Client: The target is a PTS EIIA type-4 domain-containing protein from an unclassified Candidatus Riflebacteria organism, possibly just one domain of it. I have a 67-residue minibinder to start from.

Target: MVGIVVITHGMLSEQMLATASLIMGAPENVHAVTFTARDSLDDLRKNAGTAIEPYLNEGCLVLTDIMGGSATNICVEFMKNEKVEVITGVNLPMLLDAIGRREVAEIKELARKVQESGCKSIINLKEFFEKRAAKKA

Starting binder: MSEADRELRRLIREFRRAADEGDQAAIYRIAYKIYRLIKNNPNISPKVLRELKRAFKDGDYDGDDLF

A model of the two together, with the target as the first chain:
Amino acid sequence: MVGIVVITHGMLSEQMLATASLIMGAPENVHAVTFTARDSLDDLRKNAGTAIEPYLNEGCLVLTDIMGGSATNICVEFMKNEKVEVITGVNLPMLLDAIGRREVAEIKELARKVQESGCKSIINLKEFFEKRAAKKA
Amino acid sequence: MSEADRELRRLIREFRRAADEGDQAAIYRIAYKIYRLIKNNPNISPKVLRELKRAFKDGDYDGDDLF
């Protein structure tokens, strides 16, 4: 099974996993990696590697919080493996889509569609309802 | 019609309701159930799979991986 690893500053990754479990029913092979003030870059590299390594044969989707910085640079090292895909700017829809879609998609297609889903899930709610009212008219 | 066909049609109705309401959490939860149902039931009727494909398209959900 394709693994999912969420890597964030602070505890965001753990909270996203907890939230996804409430919605999706405690999915397997989904892991959180935190990067707190007590962690060195070497700690982050080791912890990320430990989370990703079991999935190098089937594929690993890595979701990070924000573009740039130390976490992104470490992820570049792991994505040298063709079975590792890295997407930045994680939101909850990306994680939820990944959990379901990995049942049927291989790693490269999974990454492409999860990125697309994350972007499409960002909605200006006022515009959303204005469009629905105009369509019914 | 098989039990799996009937279950998929039920999930399609739930998906259409969730998509119409813009309930993203429900969309992803229902899609997950649909993916597992189809993965575990390769003999689902082509007619019901076409109904699913139409529902995904109407809901602006990219489920092409299933087809």

What is the site like?

Consultant: It is mostly helical. Target residues I23, M24, P93, L96 and I99 offer nonpolar surface, alongside charged D97, R101, E103, K113 and K120. The binder faces it mainly with its second helix and C-terminal loop. All structures and binding outcomes here are computed, not measured. Each variant is compared with the incumbent, the best design so far.

Client: With R29->V and Y32->Q in the binder's second helix, would it lose grip on the target?

Consultant: No, its predicted grip stays about the same. V29 rests against target I23 as the arginine does. Q32 keeps target M24 and G100 but gives up I99 and E103, suggesting that a ring is dispensable here. The starting design remains the incumbent.

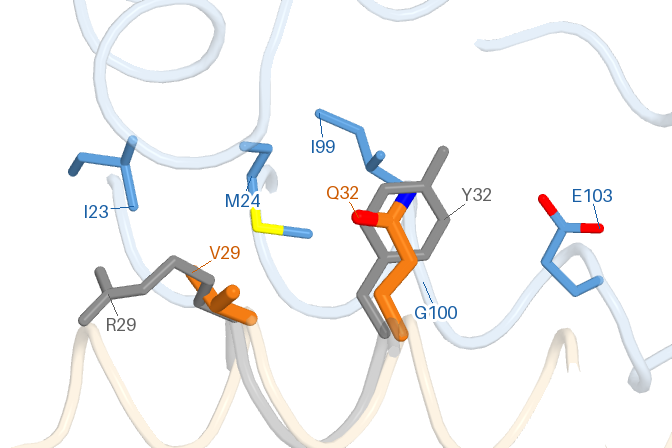
Y32->Q and R29->V by target I23, M24 and G100, with old side chains gray, new ones orange and target residues blue. Throughout, dashed lines are the polar contacts of just the one model drawn; some don't hold up in repeat predictions, and the text doesn't count them.

Client: Is binding diminished with K39->H and D65->E?

Consultant: Yes, predicted binding is greatly diminished, and no reliable pose emerges. In the incumbent, binder K39 forms a salt bridge with target E103, and loop residue D65 with target R101 and K113. Histidine is shorter and mostly neutral, while glutamate moves the acid outward, so either could upset these pairings.

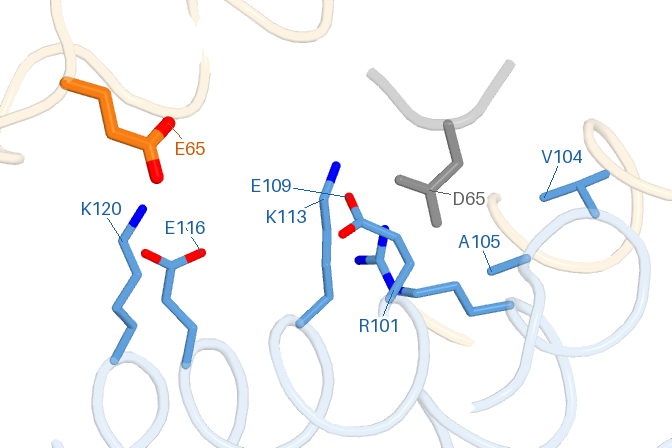
D65->E near target R101, E109 and K113, overlaid on the earlier pose.

Client: Does the A19->G, D20->E variant bind less well than the incumbent?

Consultant: Yes, far less well in the prediction, with its placement uncertain. In the first helix, A19 only grazes target R132, while the backbone of D20 hydrogen-bonds to it. Glycine may destabilize that helix end, though the contacts don't settle the cause.

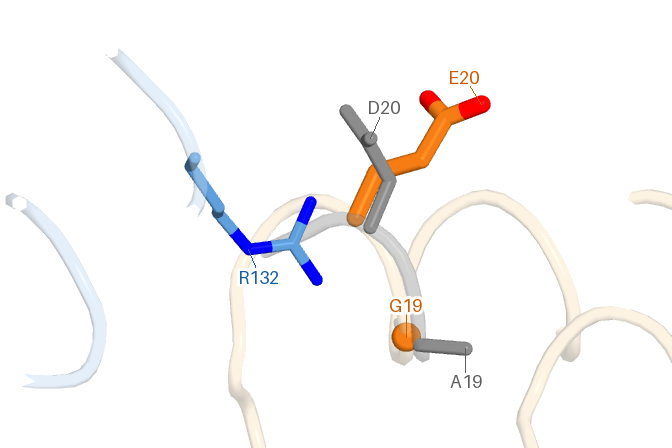
D20->E and A19->G near target R132, overlaid on the earlier pose.

Client: Would Q24->K with Y35->L cost it grip?

Consultant: Yes, its modelled grip loosens sharply, leaving no trustworthy pose. Binder Q24 hydrogen-bonds to the backbone of target S121, and Y35 lies across target G100, R101 and V104. Lysine may fit the first spot poorly, or leucine may cover too little of the second.

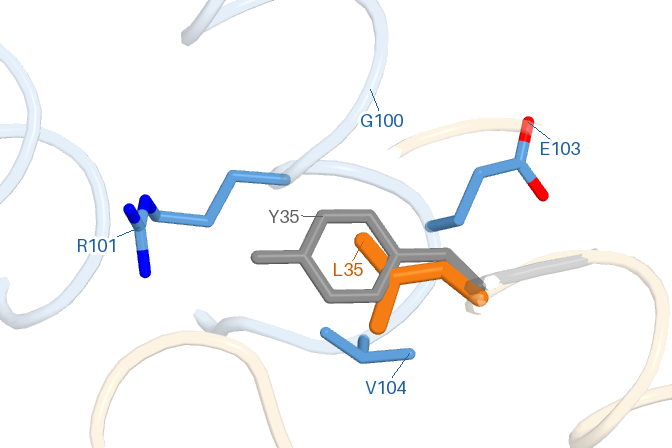
Y35->L near target G100, R101 and V104, overlaid on the earlier pose.

Client: Is binding reduced by R29->K and Y35->K?

Consultant: Yes, it is predicted to fall steeply, without a dependable pose. Position 29, against target I23, has already accepted valine, so I suspect position 35, where a positive charge replaces the ring beside target R101.

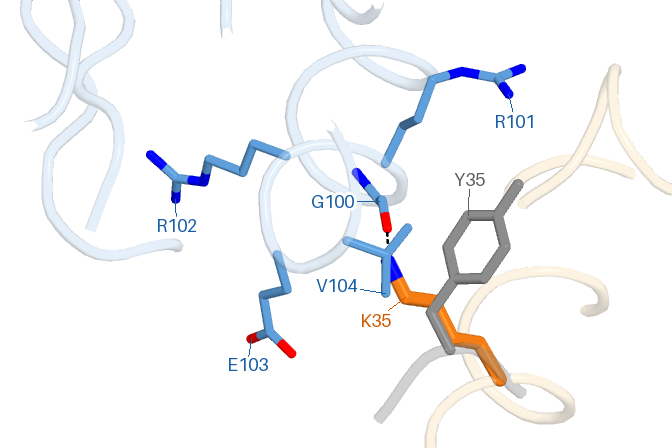
Y35->K near target G100, R101 and V104.

Client: Does the Y32->K, D64->S variant bind less well?

Consultant: No, it is predicted to bind better, and becomes the incumbent. K32 still lies along target M24, I99 and G100, and adds a hydrogen bond to the M24 backbone, a job that suits lysine's nonpolar stem and polar tip. In the loop, S64 hydrogen-bonds to target K113, which the aspartate hardly reaches. Binder Y35 also gains a hydrogen bond to target R101. Either change could be responsible.

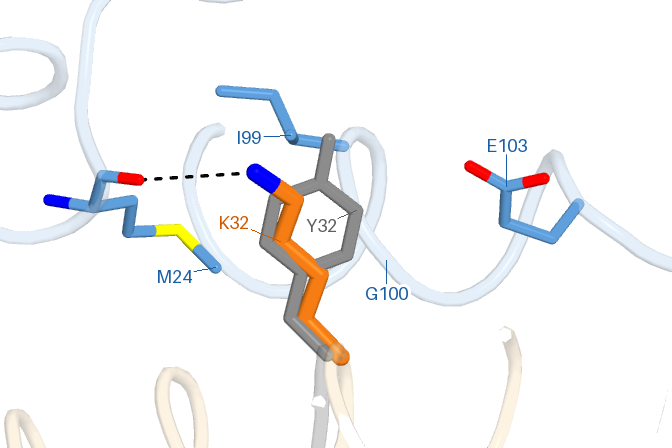
Y32->K beside target M24, I99 and G100.

Client: Would the loop changes D60->E and Y61->P loosen its grip?

Consultant: Yes, the computed grip loosens, and the pose shifts. Position 60 loses its salt bridge to target K120, and P61 touches target F128 in place of the tyrosine's hydrogen bond to target D97. Proline lacks a hydroxyl and constrains the backbone, which may redirect the loop.

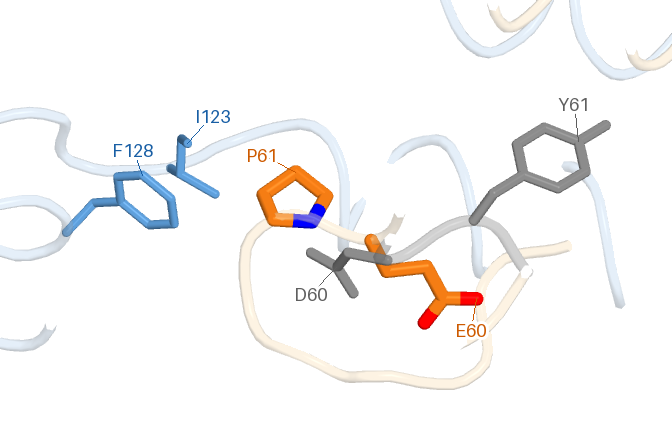
Y61->P and D60->E with target I123 and F128, the old binder overlaid on the new pose.

Client: Is binding diminished with Y28->F and L52->A?

Consultant: No, predicted binding is enhanced, and both changes join the incumbent. In the second helix, F28 sits against target P93, L96 and D97, just as the tyrosine does. Shedding the hydroxyl may suit that partly nonpolar patch. Position 52, in the third helix, makes no lasting target contact either way, but an indirect contribution is possible.

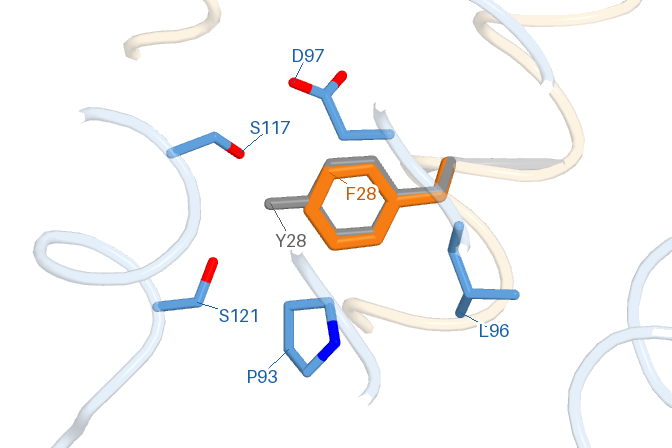
Y28->F against target P93, L96 and D97.

Client: Does the G22->I, L66->V variant bind less well than that?

Consultant: Yes, less well according to the prediction. Loop residue I22 leans on target F128, which glycine only brushes, and V66 keeps the leucine's contact with target V104. However, binder D20 and Q24 lose their hydrogen bonds to target R132 and the S121 backbone, respectively, with Q24 bonding to the S121 side chain instead. The added bulk may displace these neighbors.

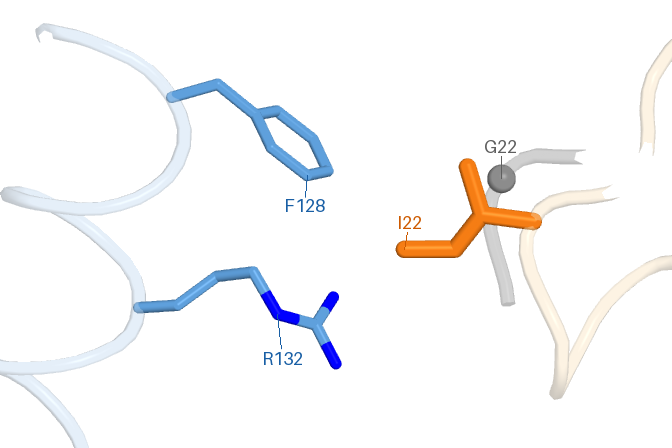
G22->I near target F128 and R132.

Client: Would it lose grip with R29->H and D65->N?

Consultant: Yes, its predicted grip is much weaker. H29 settles against target M24, which the arginine only skims. N65 stays by target R101 and A105, but a hydrogen bond replaces the salt bridge to R101. Losing that charge pairing plausibly hurts, though the histidine may contribute.

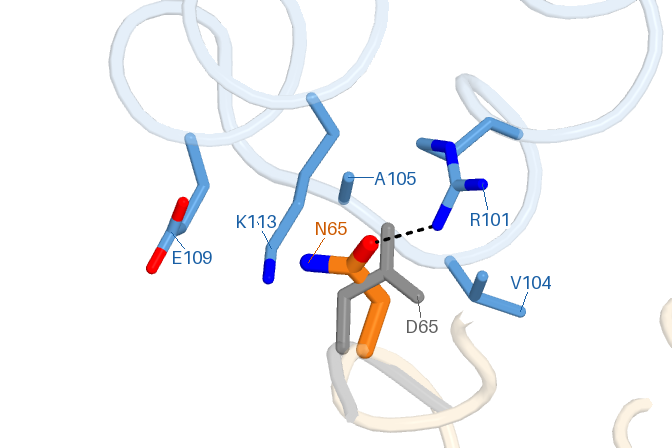
D65->N near target R101, A105 and K113.

Client: Is binding diminished with F28->K and Y35->M?

Consultant: Yes, severely in the prediction, with no credible pose. Lysine puts a charge where F28 meets target P93 and L96, and methionine cannot reproduce the hydrogen bond from Y35 to target R101. Both rings go together, so their effects can't be separated.

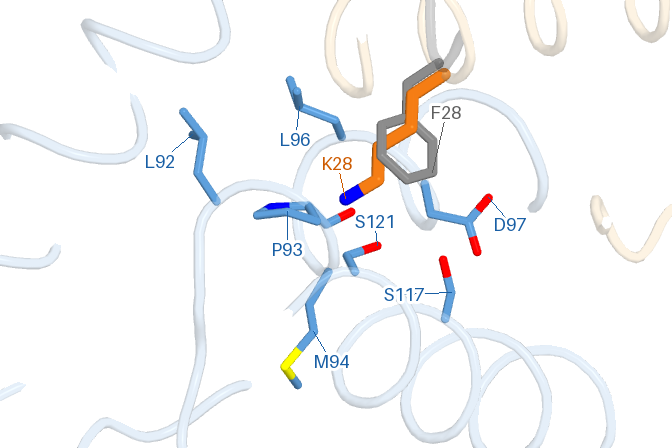
F28->K near target P93, L96 and D97, overlaid on the earlier pose.

Client: Does the F28->W, K32->E variant bind less well?

Consultant: Yes, it is expected to bind far less well, and its position is unresolved. Tryptophan may be too large for the spot by target P93 and L96. Glutamate cannot donate the hydrogen bond that K32 gives the target M24 backbone, and it brings negative charge near target E103.

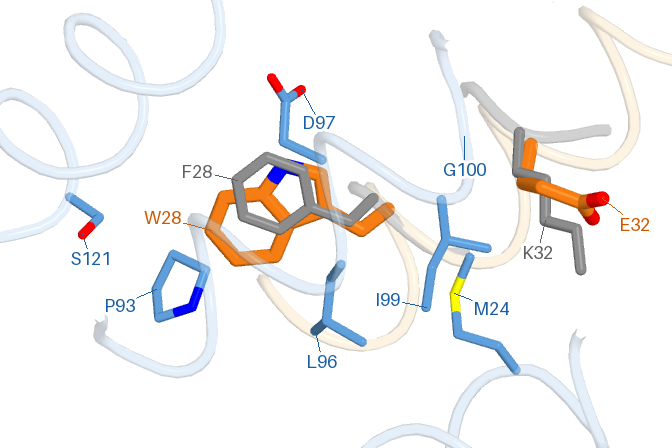
F28->W and K32->E near target M24, P93, L96 and G100.

Client: Would D62->E with L66->V weaken its grip?

Consultant: No, its modelled grip tightens, making this the incumbent. E62 keeps the backbone hydrogen bond to target R101 and lies against target K113 and now E116, despite the like charge and the loss of its K113 salt bridge. V66 still meets target V104. Binder G63 and S64 gain hydrogen bonds to target K113 and R101, respectively, so the loop may be better seated overall. V66 also appears in a weaker variant, which hints at E62 without isolating it.

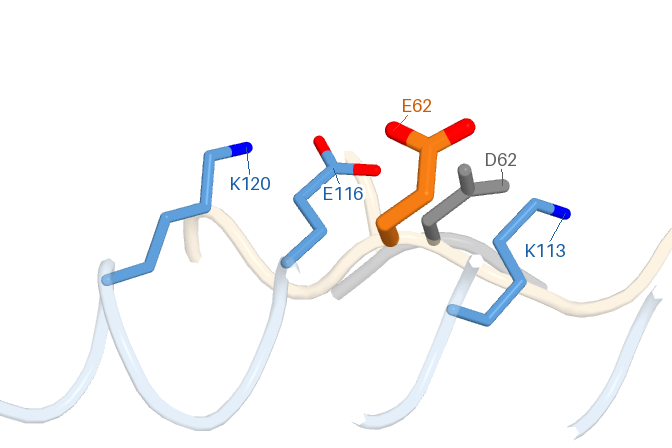
D62->E near target K113, E116 and K120.

Client: Is binding diminished with G22->I and R50->K?

Consultant: No, predicted binding is essentially undiminished, and the incumbent stays. I22 again reaches target F128, while binder Q24 again trades the target S121 backbone for its side chain, so gain and loss may cancel. Position 50, in the third helix, has no stable target contact as either residue.

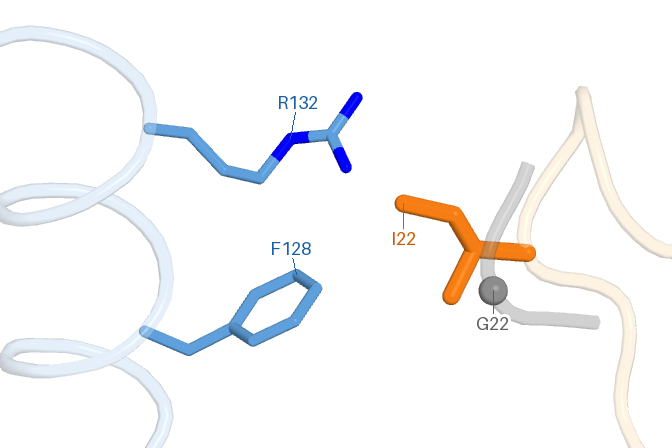
G22->I beside target F128 and R132.

Client: Does the F28->Y, S64->Y variant bind less well?

Consultant: Yes, far less well, as computed. Y28 keeps the contacts with target P93, L96 and D97. Y64 loses the serine's hydrogen bonds to target R101 and E109, and binder E62 comes away from target K113 and E116. Since earlier incumbents accommodate Y28, bulk at 64 is the likelier main cause.

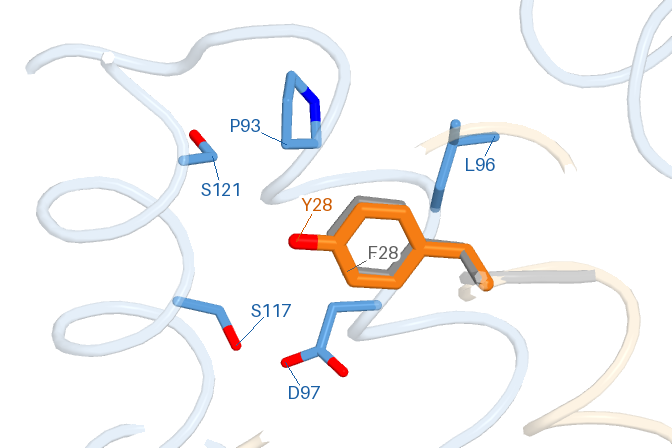
F28->Y against target P93, L96 and D97.

Client: Would it lose grip with F28->V and G63->D?

Consultant: Yes, the predicted grip slackens drastically, with no convincing pose. Valine may be too short to span target P93, L96 and D97. The backbone of G63 hydrogen-bonds to target K113, perhaps in a loop shape that aspartate adopts less easily.

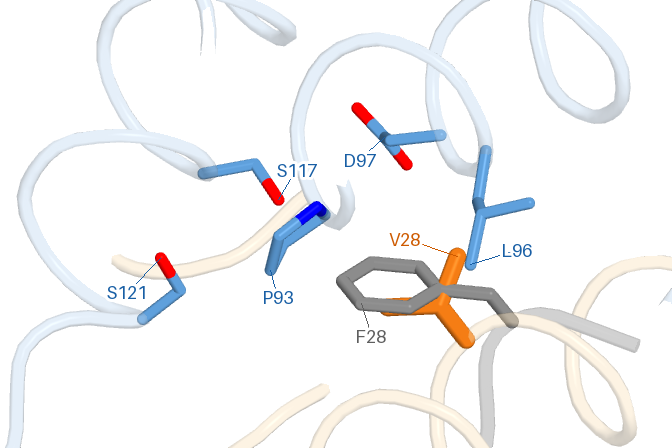
F28->V near target P93, L96 and D97.

Client: Is binding reduced with F28->L and Y35->R?

Consultant: Yes, predicted binding drops heavily, and the pose is uncertain. Leucine stays nonpolar but offers no flat ring to target P93 and L96. Arginine replaces a hydrogen-bond partner of target R101 with a like charge. Either could account for it.

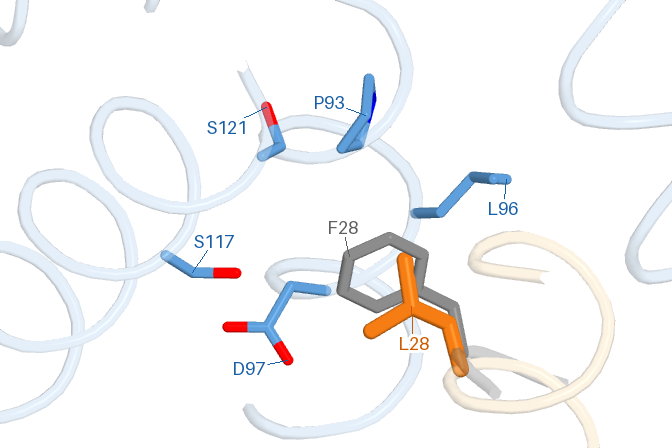
F28->L near target P93, L96 and D97.

Client: Does the K39->Y, E62->Y variant bind less well?

Consultant: Yes, much less well in the prediction, again without a reliable pose. Tyrosine at 39 cannot keep the salt bridge to target E103, and a ring at 62 may crowd the loop against target K113 and E116.

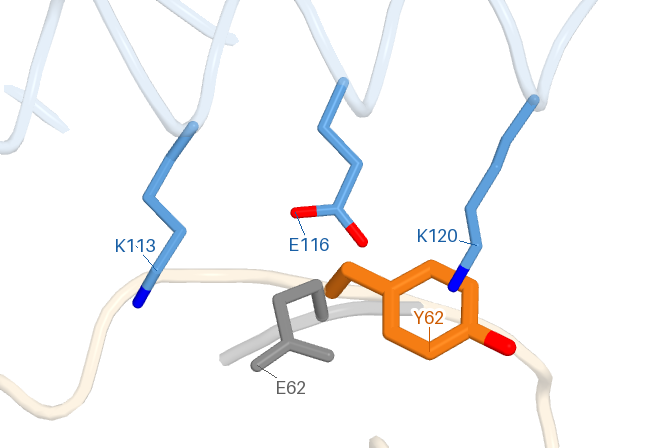
E62->Y near target K113, E116 and K120, overlaid on the earlier pose.

Client: Which design comes out best overall?

Consultant: The one carrying Y28->F, Y32->K, L52->A, D62->E, D64->S and L66->V. It is predicted to bind far better than the start, with a confidently modelled interface.

Final binder: MSEADRELRRLIREFRRAADEGDQAAIFRIAKKIYRLIKNNPNISPKVLREAKRAFKDGDYEGSDVF

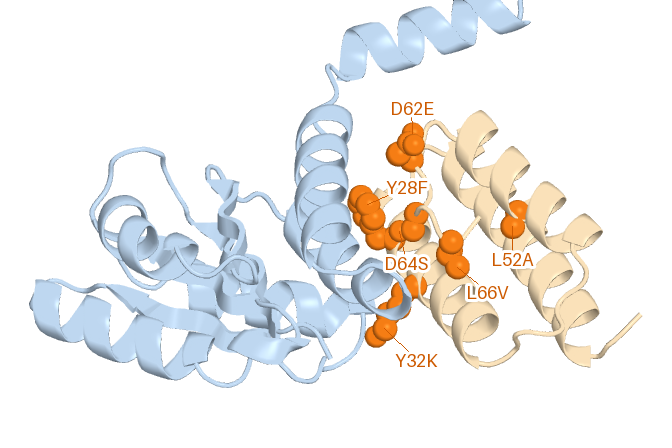
The final complex, with the target pale blue, the binder pale orange and side chains that differ from the start as orange spheres.

Client: So what does this target want from a binder?

Consultant: The predictions favor a helix presenting phenylalanine at 28 to target P93, L96 and D97, and tyrosine at 35 to target G100, R101 and V104. They favor lysine at 32 along target M24 and I99, and lysine at 39 opposite target E103. Binder D20 and Q24 hold the edge at target R132 and S121, while position 29 seems more forgiving.

In the binder's loop, they favor acids at 60, 62 and 65 near target K120, K113 and R112, tyrosine at 61 for hydrogen bonds to target D97 and R101, small G63 and S64, and a nonpolar residue at 66 against target V104.

They disfavor nonaromatic residues or tryptophan at 28, replacing Y35 or K39, an acid at 32, proline at 61, rings at 62 or 64, and neutralizing or lengthening D65. Because every change comes paired with another, each of these preferences remains an inference.